Mutating a minibinder against an alpha-L-rhamnosidase C-terminal domain-containing protein

The target is a bacterial alpha-L-rhamnosidase C-terminal domain-containing protein.

Target sequence: MVRRSHTYVLALNELWSGEFESEPYEVSWAGEALIFVRTLWSEGLETAQARVQISPDGVHWCDEGSIVELVPAPGMTFQRVDRFGGWLRLAGTLPAGASVKAIAYVVAKE

Starting binder sequence: DKEVEAYFTPEFFELLKKSKYRERMKYLRERLRKVFRKFGIGAAERIIAILRRNFSENMYKQFYYLVLDVVAEVQQ

The predicted pose of the binder on its target:
Amino acid sequence: MVRRSHTYVLALNELWSGEFESEPYEVSWAGEALIFVRTLWSEGLETAQARVQISPDGVHWCDEGSIVELVPAPGMTFQRVDRFGGWLRLAGTLPAGASVKAIAYVVAKE
Amino acid sequence: DKEVEAYFTPEFFELLKKSKYRERMKYLRERLRKVFRKFGIGAAERIIAILRRNFSENMYKQFYYLVLDVVAEVQQ
């Protein structure tokens, strides 16, 4: 049996500043995931974090506890997550004066 | 039925599709509150059917649970 894998795009060339959240995706079929953030462009950023959030319904959200580090452009970082709820997204707050243009992915696996 | 449908126009659907998550959920929640205030929570089944026909599976599932959340809110 071949295990399923699917890549979801949480953010496509998206500008993050201040409070941000990505699009959420239902991944209840998956047992584990890798979450990547590519920094395409940045200003005023030394380092910051995107928090991994989980949800049972895509409406109410909890911090899962994992983070994906955001680094100045050019860069890509990732985090592994498992034992998550049905939905995943990224959320965070950038420091004043900082902004990031990002692509974010979830690679979900059975 | 037609009165409920008047609150869910193609223009409103495009607004939801073009908005980011926070705004999209806010706009729909506000619209749901207005509709439920005017027509009661009995409108929920009709609204769910409208949303199912007009949105992708991922978006529809978010909206379905939002409808349930607002129903619970107004029943308090």

All structures and binding effects described here are computed, not measured.

The Q62S, F63L, Y65N mutant should bind the target more avidly than the starting design. In helix 5, Tyr65 only rests against the target's Asp57, whereas Asn65 also hydrogen-bonds to its backbone, a plausible source of the gain. The smaller Ser62 keeps contact with the target's Trp87 but trades Pro24 for Gly58. Position 63 makes no lasting contact either way. This design becomes the reference, the best so far and the basis for further mutations.

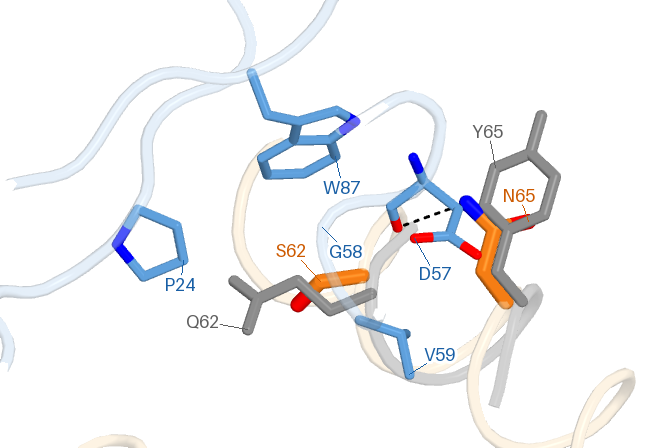
Q62S and Y65N near the target's Pro24, Asp57, Gly58 and Trp87, with old side chains gray, new ones orange and target residues blue. Throughout, dashed lines are the polar contacts of just the one model drawn; a bond that most other predictions lack is treated as absent in the text.

L28A and F36L in the binder are expected to raise affinity for the target. Both shrink hydrophobic side chains in helix 3, and neither position engages the target before or after. The contacts don't explain the gain, though the binder's own packing may change. Both mutations join the reference.

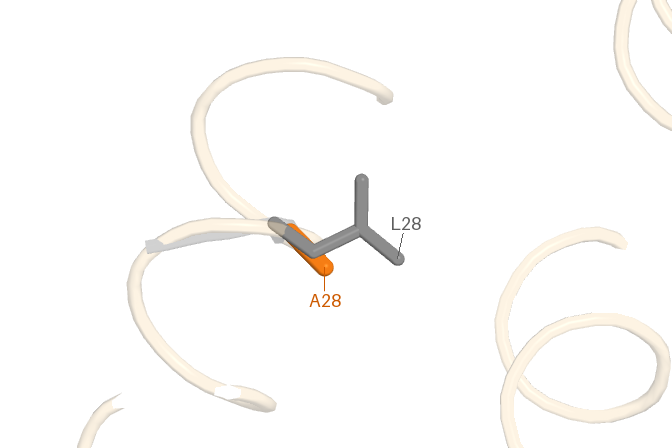
L28A, with no target residue close enough to draw.

The short version for K34E, S62Q and N65Y: likely worse binding. Two of these restore starting residues. Gln62 returns to the target's Pro24, Tyr65 gives up the hydrogen bond to Asp57, and the binder's Asn58 loses contact with the target's Trp87. Those losses may account for the decline, although the charge reversal at 34, away from the interface, could contribute. The reference stands.

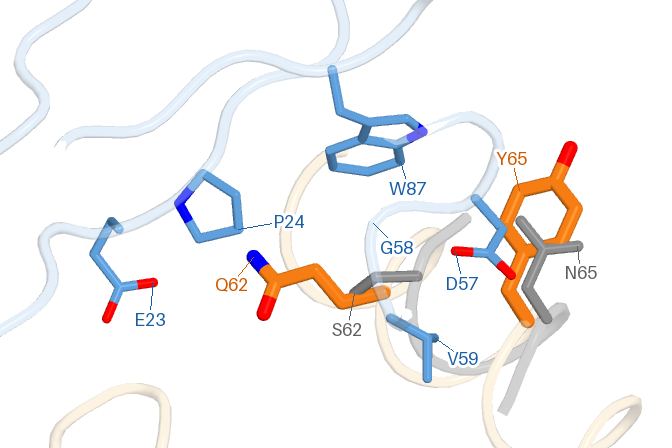
S62Q and N65Y near the target's Pro24, Asp57, Gly58 and Trp87.

The R22H, R24S, R29I mutant should bind far less avidly than the reference, and no reliable complex emerges. In the reference, Arg22 forms a salt bridge with the target's Glu19 and lies against Glu21, Arg24 pairs with Glu23, and Arg29 just grazes Val59. Taking three positive charges from helix 3 probably leaves this acidic stretch without partners. The mutations are dropped.

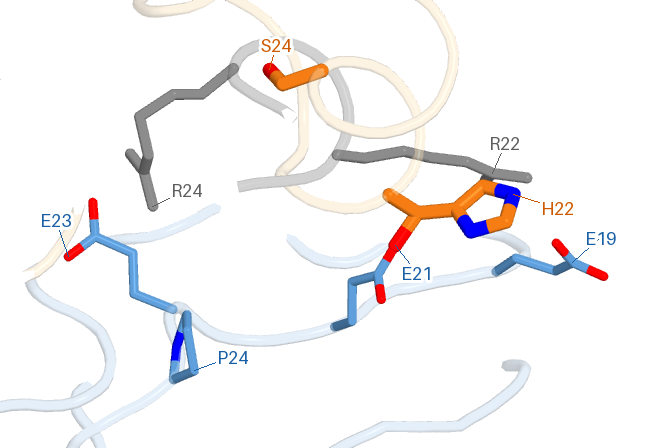
R22H and R24S beside the target's Glu19, Glu21 and Glu23.

Y21L and K61L are expected to lower affinity sharply, leaving the binder without a convincing placement. Tyr21, in helix 3, sits against the target's Glu21 and Pro24 and hydrogen-bonds to Trp61 and the Gly58 backbone, while its own backbone bonds to Glu23. Lys61, in helix 5, pairs with the target's Glu26 and leans on Trp87. Leucine offers neither a hydroxyl nor a charge, so either mutation could be responsible. Neither is kept.

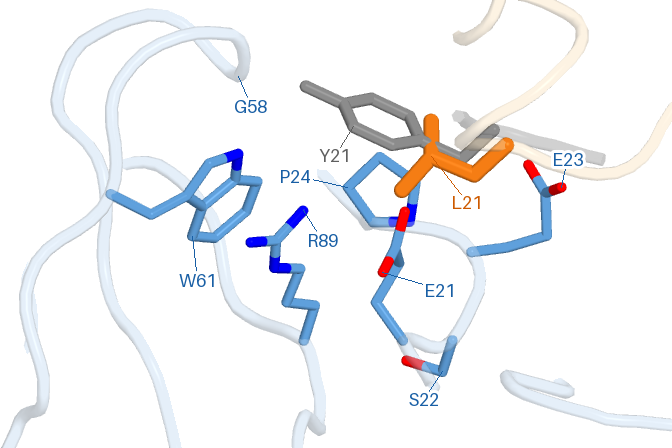
Y21L among the target's Glu21, Pro24, Gly58 and Trp61.

For Y21M, L66Q and D69V, the likely result is much worse binding, with no dependable arrangement of the two chains. Methionine has neither the flat ring nor the hydroxyl of Tyr21. In helix 5, glutamine puts a polar group where Leu66 meets the target's hydrophobic Val59. Asp69 only brushes the target's His60, so I suspect the other two mutations more. The reference is unchanged.

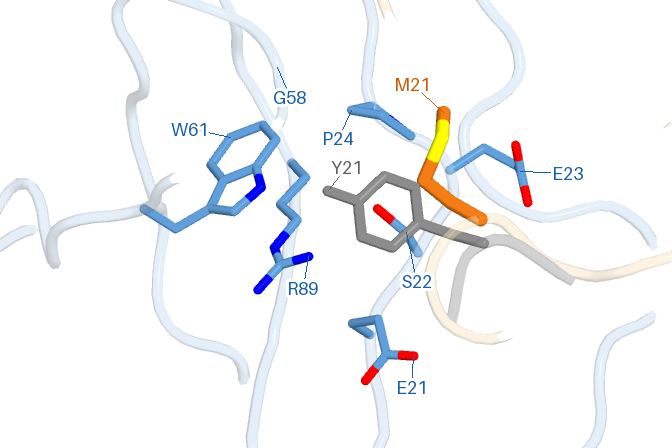
Y21M overlaid on the reference pose, near the target's Glu21, Pro24, Gly58 and Trp61.

The Y21H, R29K, N58H mutant should bind much more weakly than the reference, and its position on the target is uncertain. Histidine retains a ring at 21 but probably cannot reach tyrosine's hydrogen-bond partners. Asn58, in helix 5, bonds to the backbone of the target's Pro24 and Glu26 while nestling against Tyr25 and Trp87, a setting that may not accommodate a ring. R29K is conservative and peripheral. None is carried forward.

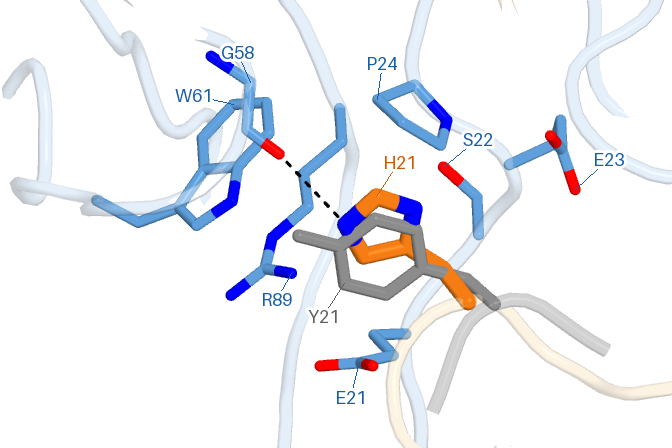
Y21H beside the target's Glu21, Pro24, Gly58 and Trp61.

K61R, N65K and L66F are expected to cost a great deal of affinity, and they yield no trustworthy complex. Arginine preserves the charge that pairs with the target's Glu26, but brings a broader tip next to Trp87. Lysine replaces the short amide bonded to the target's Asp57 backbone, and phenylalanine adds bulk at Val59. Three larger side chains may simply crowd this face of helix 5. The reference holds.

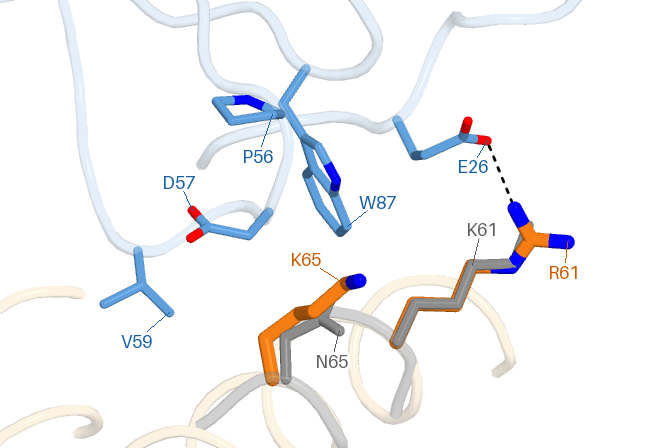
K61R and N65K near the target's Glu26, Asp57 and Trp87.

The short version for R22A, R29Q and K61A: likely far worse binding, without a settled binding mode. The alanines cannot form the salt bridges to the target's Glu19 and Glu26, and lack the long chains that lie against Glu21 and Trp87. Gln29 removes another positive charge, so weaker attraction to this acidic surface is a reasonable explanation. The design is discarded.

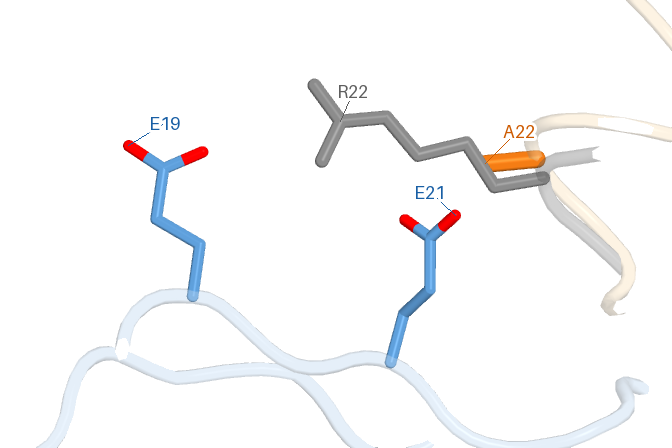
R22A beside the target's Glu19 and Glu21.

The R22A, L66K mutant should also bind far less avidly than the reference, and again cannot be placed reliably. Ala22 gives up the pairing with the target's Glu19, while Lys66 puts a charge where leucine covers the target's Val59. The binder's net charge is unchanged, which suggests that where the charges sit matters. Both mutations are rejected.

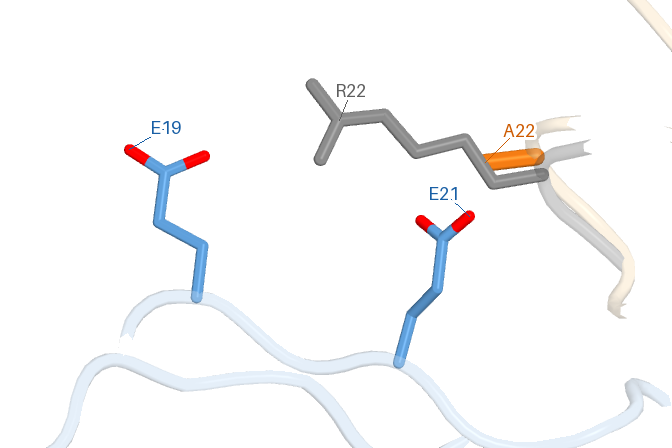
R22A facing the target's Glu19 and Glu21.

K2S, S19A and M59R in the binder are expected to raise affinity. Met59, in helix 5, has no persistent contact, but Arg59 forms a salt bridge with the target's Glu23, already the partner of the binder's Arg24. Of the two loop positions, 2 stays clear of the target and 19 only skims Glu23 before and after. The new bridge is the most plausible explanation, though it is not tested alone. All three enter the reference.

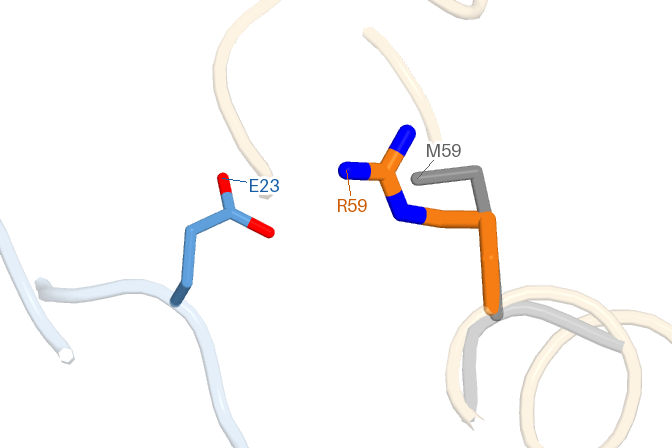
M59R beside the target's Glu23.

For Y27T and Y64K, expect much worse binding, with no credible complex. Neither Tyr27 in helix 3 nor Tyr64 in helix 5 has a steady hold on the target, so the contacts offer no explanation. Losing one or both rings might disturb the binder's own structure. The reference stays as it is.

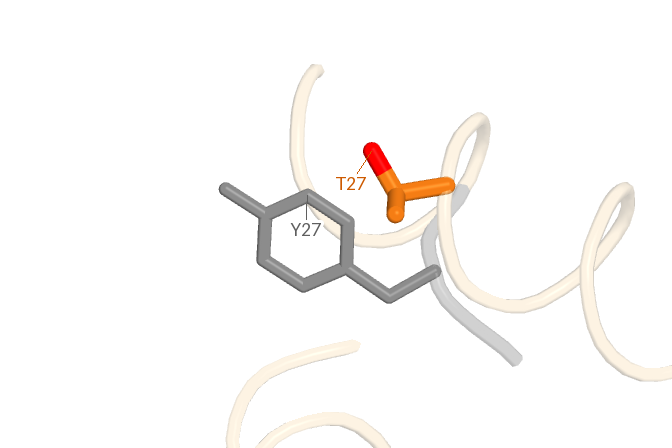
Y27T overlaid on the reference pose, with no target residue close enough to draw.

The K20R, R24S, N58S mutant should bind far less avidly than the reference, and its docking is unresolved. Lys20, in a loop, pairs with the target's Glu14, which arginine could in principle also do. Ser24, however, cannot form a salt bridge to Glu23, and Ser58 is probably too short to reproduce asparagine's two hydrogen bonds to the target backbone. Those two look the likelier causes, and the design is set aside.

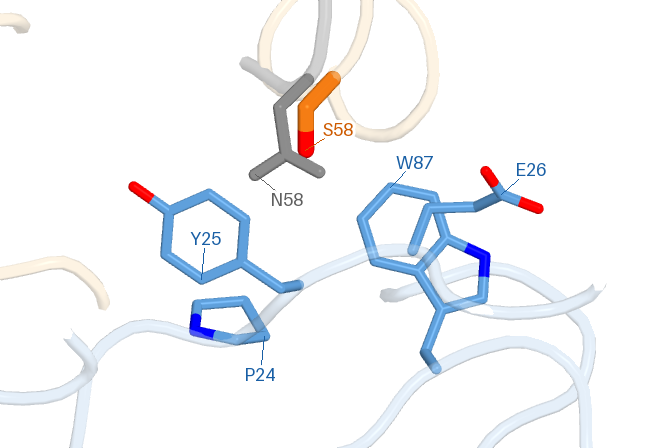
N58S among the target's Pro24, Tyr25, Glu26 and Trp87.

K34I and S56E are expected to leave affinity about where it is. Neither position, one in helix 3 and the other in a loop, contacts the target steadily with either side chain. The binder's Tyr21 stops resting on the target's Glu21, apparently at little cost. With no clear gain, the reference is retained.

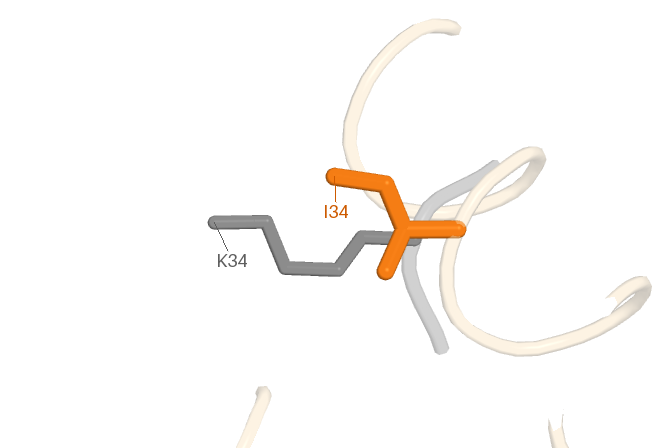
K34I, with no target residue near enough to show.

The short version for E57D, S62Q and N65Y: likely much worse binding. Position 57, in helix 5, stays off the target. Gln62 now hydrogen-bonds to the target's Gly58 backbone, but Tyr65 again forfeits the bond to Asp57. Elsewhere the binder's Tyr21 and Met25 gain contacts with the target's Val59, while Arg22 and Asn58 lose hydrogen bonds to Glu21 and Pro24. That suggests the binder shifts into a poorer fit. The mutations are not kept.

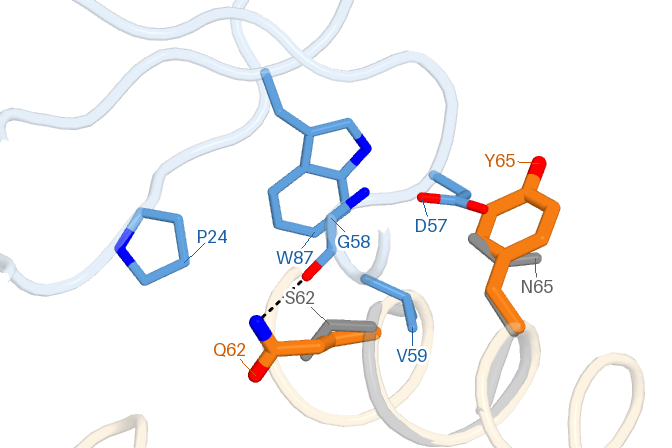
S62Q and N65Y beside the target's Asp57, Gly58, Val59 and Trp87.

The R24I, K61I, L66S mutant should bind much less avidly than the reference, and it finds no well-defined seat. The isoleucines cannot pair with the target's Glu23 and Glu26, and serine offers little to cover Val59. In effect, hydrophobic groups now stand where the target presents charge, and a polar one where it is hydrophobic, which probably explains the loss. The reference is unchanged.

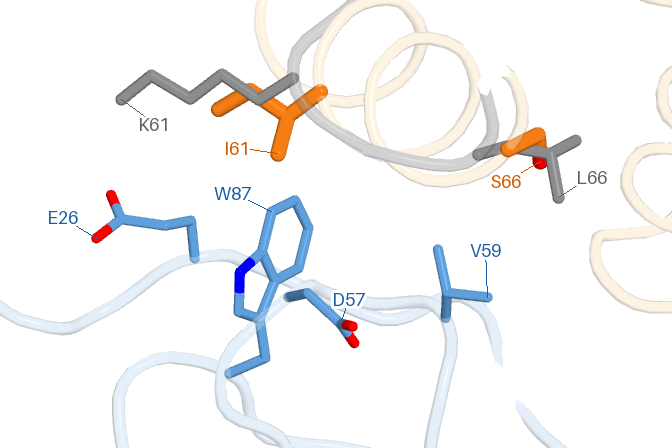
K61I and L66S overlaid on the reference pose, near the target's Glu26, Val59 and Trp87.

R22Q, R24Y and R59V are expected to lower affinity severely, with no reliable bound structure. In this reference, Arg22 bridges the target's Glu19 and Glu21, and the other two arginines share Glu23. Glutamine and tyrosine can donate hydrogen bonds, but none of the replacements is charged, so all these salt bridges are presumably lost. The arginines stay.

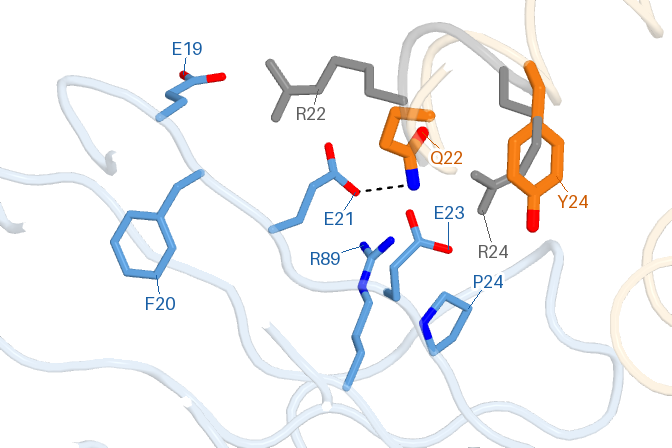
R22Q and R24Y near the target's Glu19, Glu21 and Glu23.

For D1G, S62M and Y64K, the likely result is better binding. Met62 lies against the target's Pro24 and Trp87, where Ser62 touches Gly58 and Trp87, and its flexible, nonpolar chain may suit the two rings better. Positions 1 and 64 remain off the target, and the binder's Tyr21 loses its backbone hydrogen bond to the target's Glu23. Since Y64K is tolerated here, Y27T becomes the stronger suspect in their earlier pairing. Gln62 also reaches Pro24 and Trp87, which hints that Tyr65 is the greater liability in the designs restoring both. All three mutations are kept.

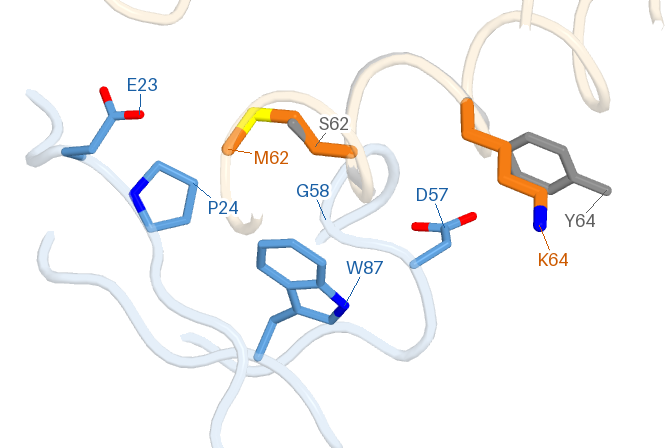
S62M and Y64K near the target's Pro24, Gly58 and Trp87.

This design is the best of the run, with a confidently modelled interface and far better predicted binding than the start. It carries D1G, K2S, S19A, L28A, F36L, M59R, Q62M, F63L, Y64K and Y65N.

Final binder sequence: GSEVEAYFTPEFFELLKKAKYRERMKYARERLRKVLRKFGIGAAERIIAILRRNFSENRYKMLKNLVLDVVAEVQQ

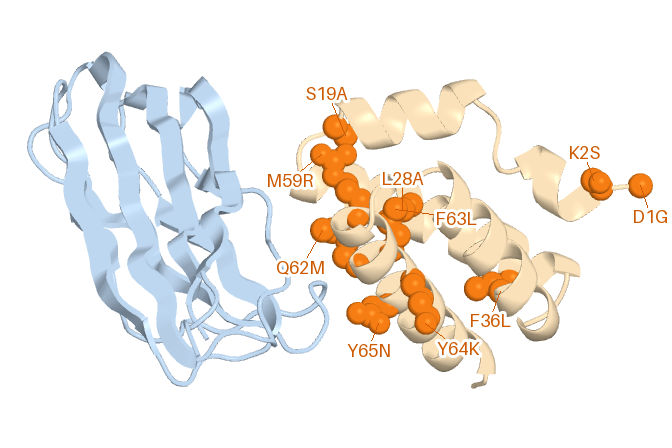
The final complex, with the target pale blue, the binder pale orange and side chains that differ from the start as orange spheres.

The predictions favor a binder that meets each exposed glutamate with a long, positive side chain: Lys20 for the target's Glu14, Arg22 for Glu19 and Glu21, Arg24 and Arg59 for Glu23, and Lys61 for Glu26. They favor tyrosine at 21, whose ring and hydroxyl suit the site formed by the target's Pro24, Gly58 and Trp61, and short amides at 58 and 65 to hydrogen-bond with the target's loop backbone. Nonpolar contact completes the interface, with Met62 on the target's Pro24 and Trp87 and Leu66 on Val59, while Asp69 touches His60 at the margin.

The same predictions argue against neutralizing those basic residues, replacing Tyr21 or Asn58, putting a large side chain at 65, or making 66 polar. Every design changes several positions at once, so these preferences are inferred from combinations, and none rests on a mutation tested alone.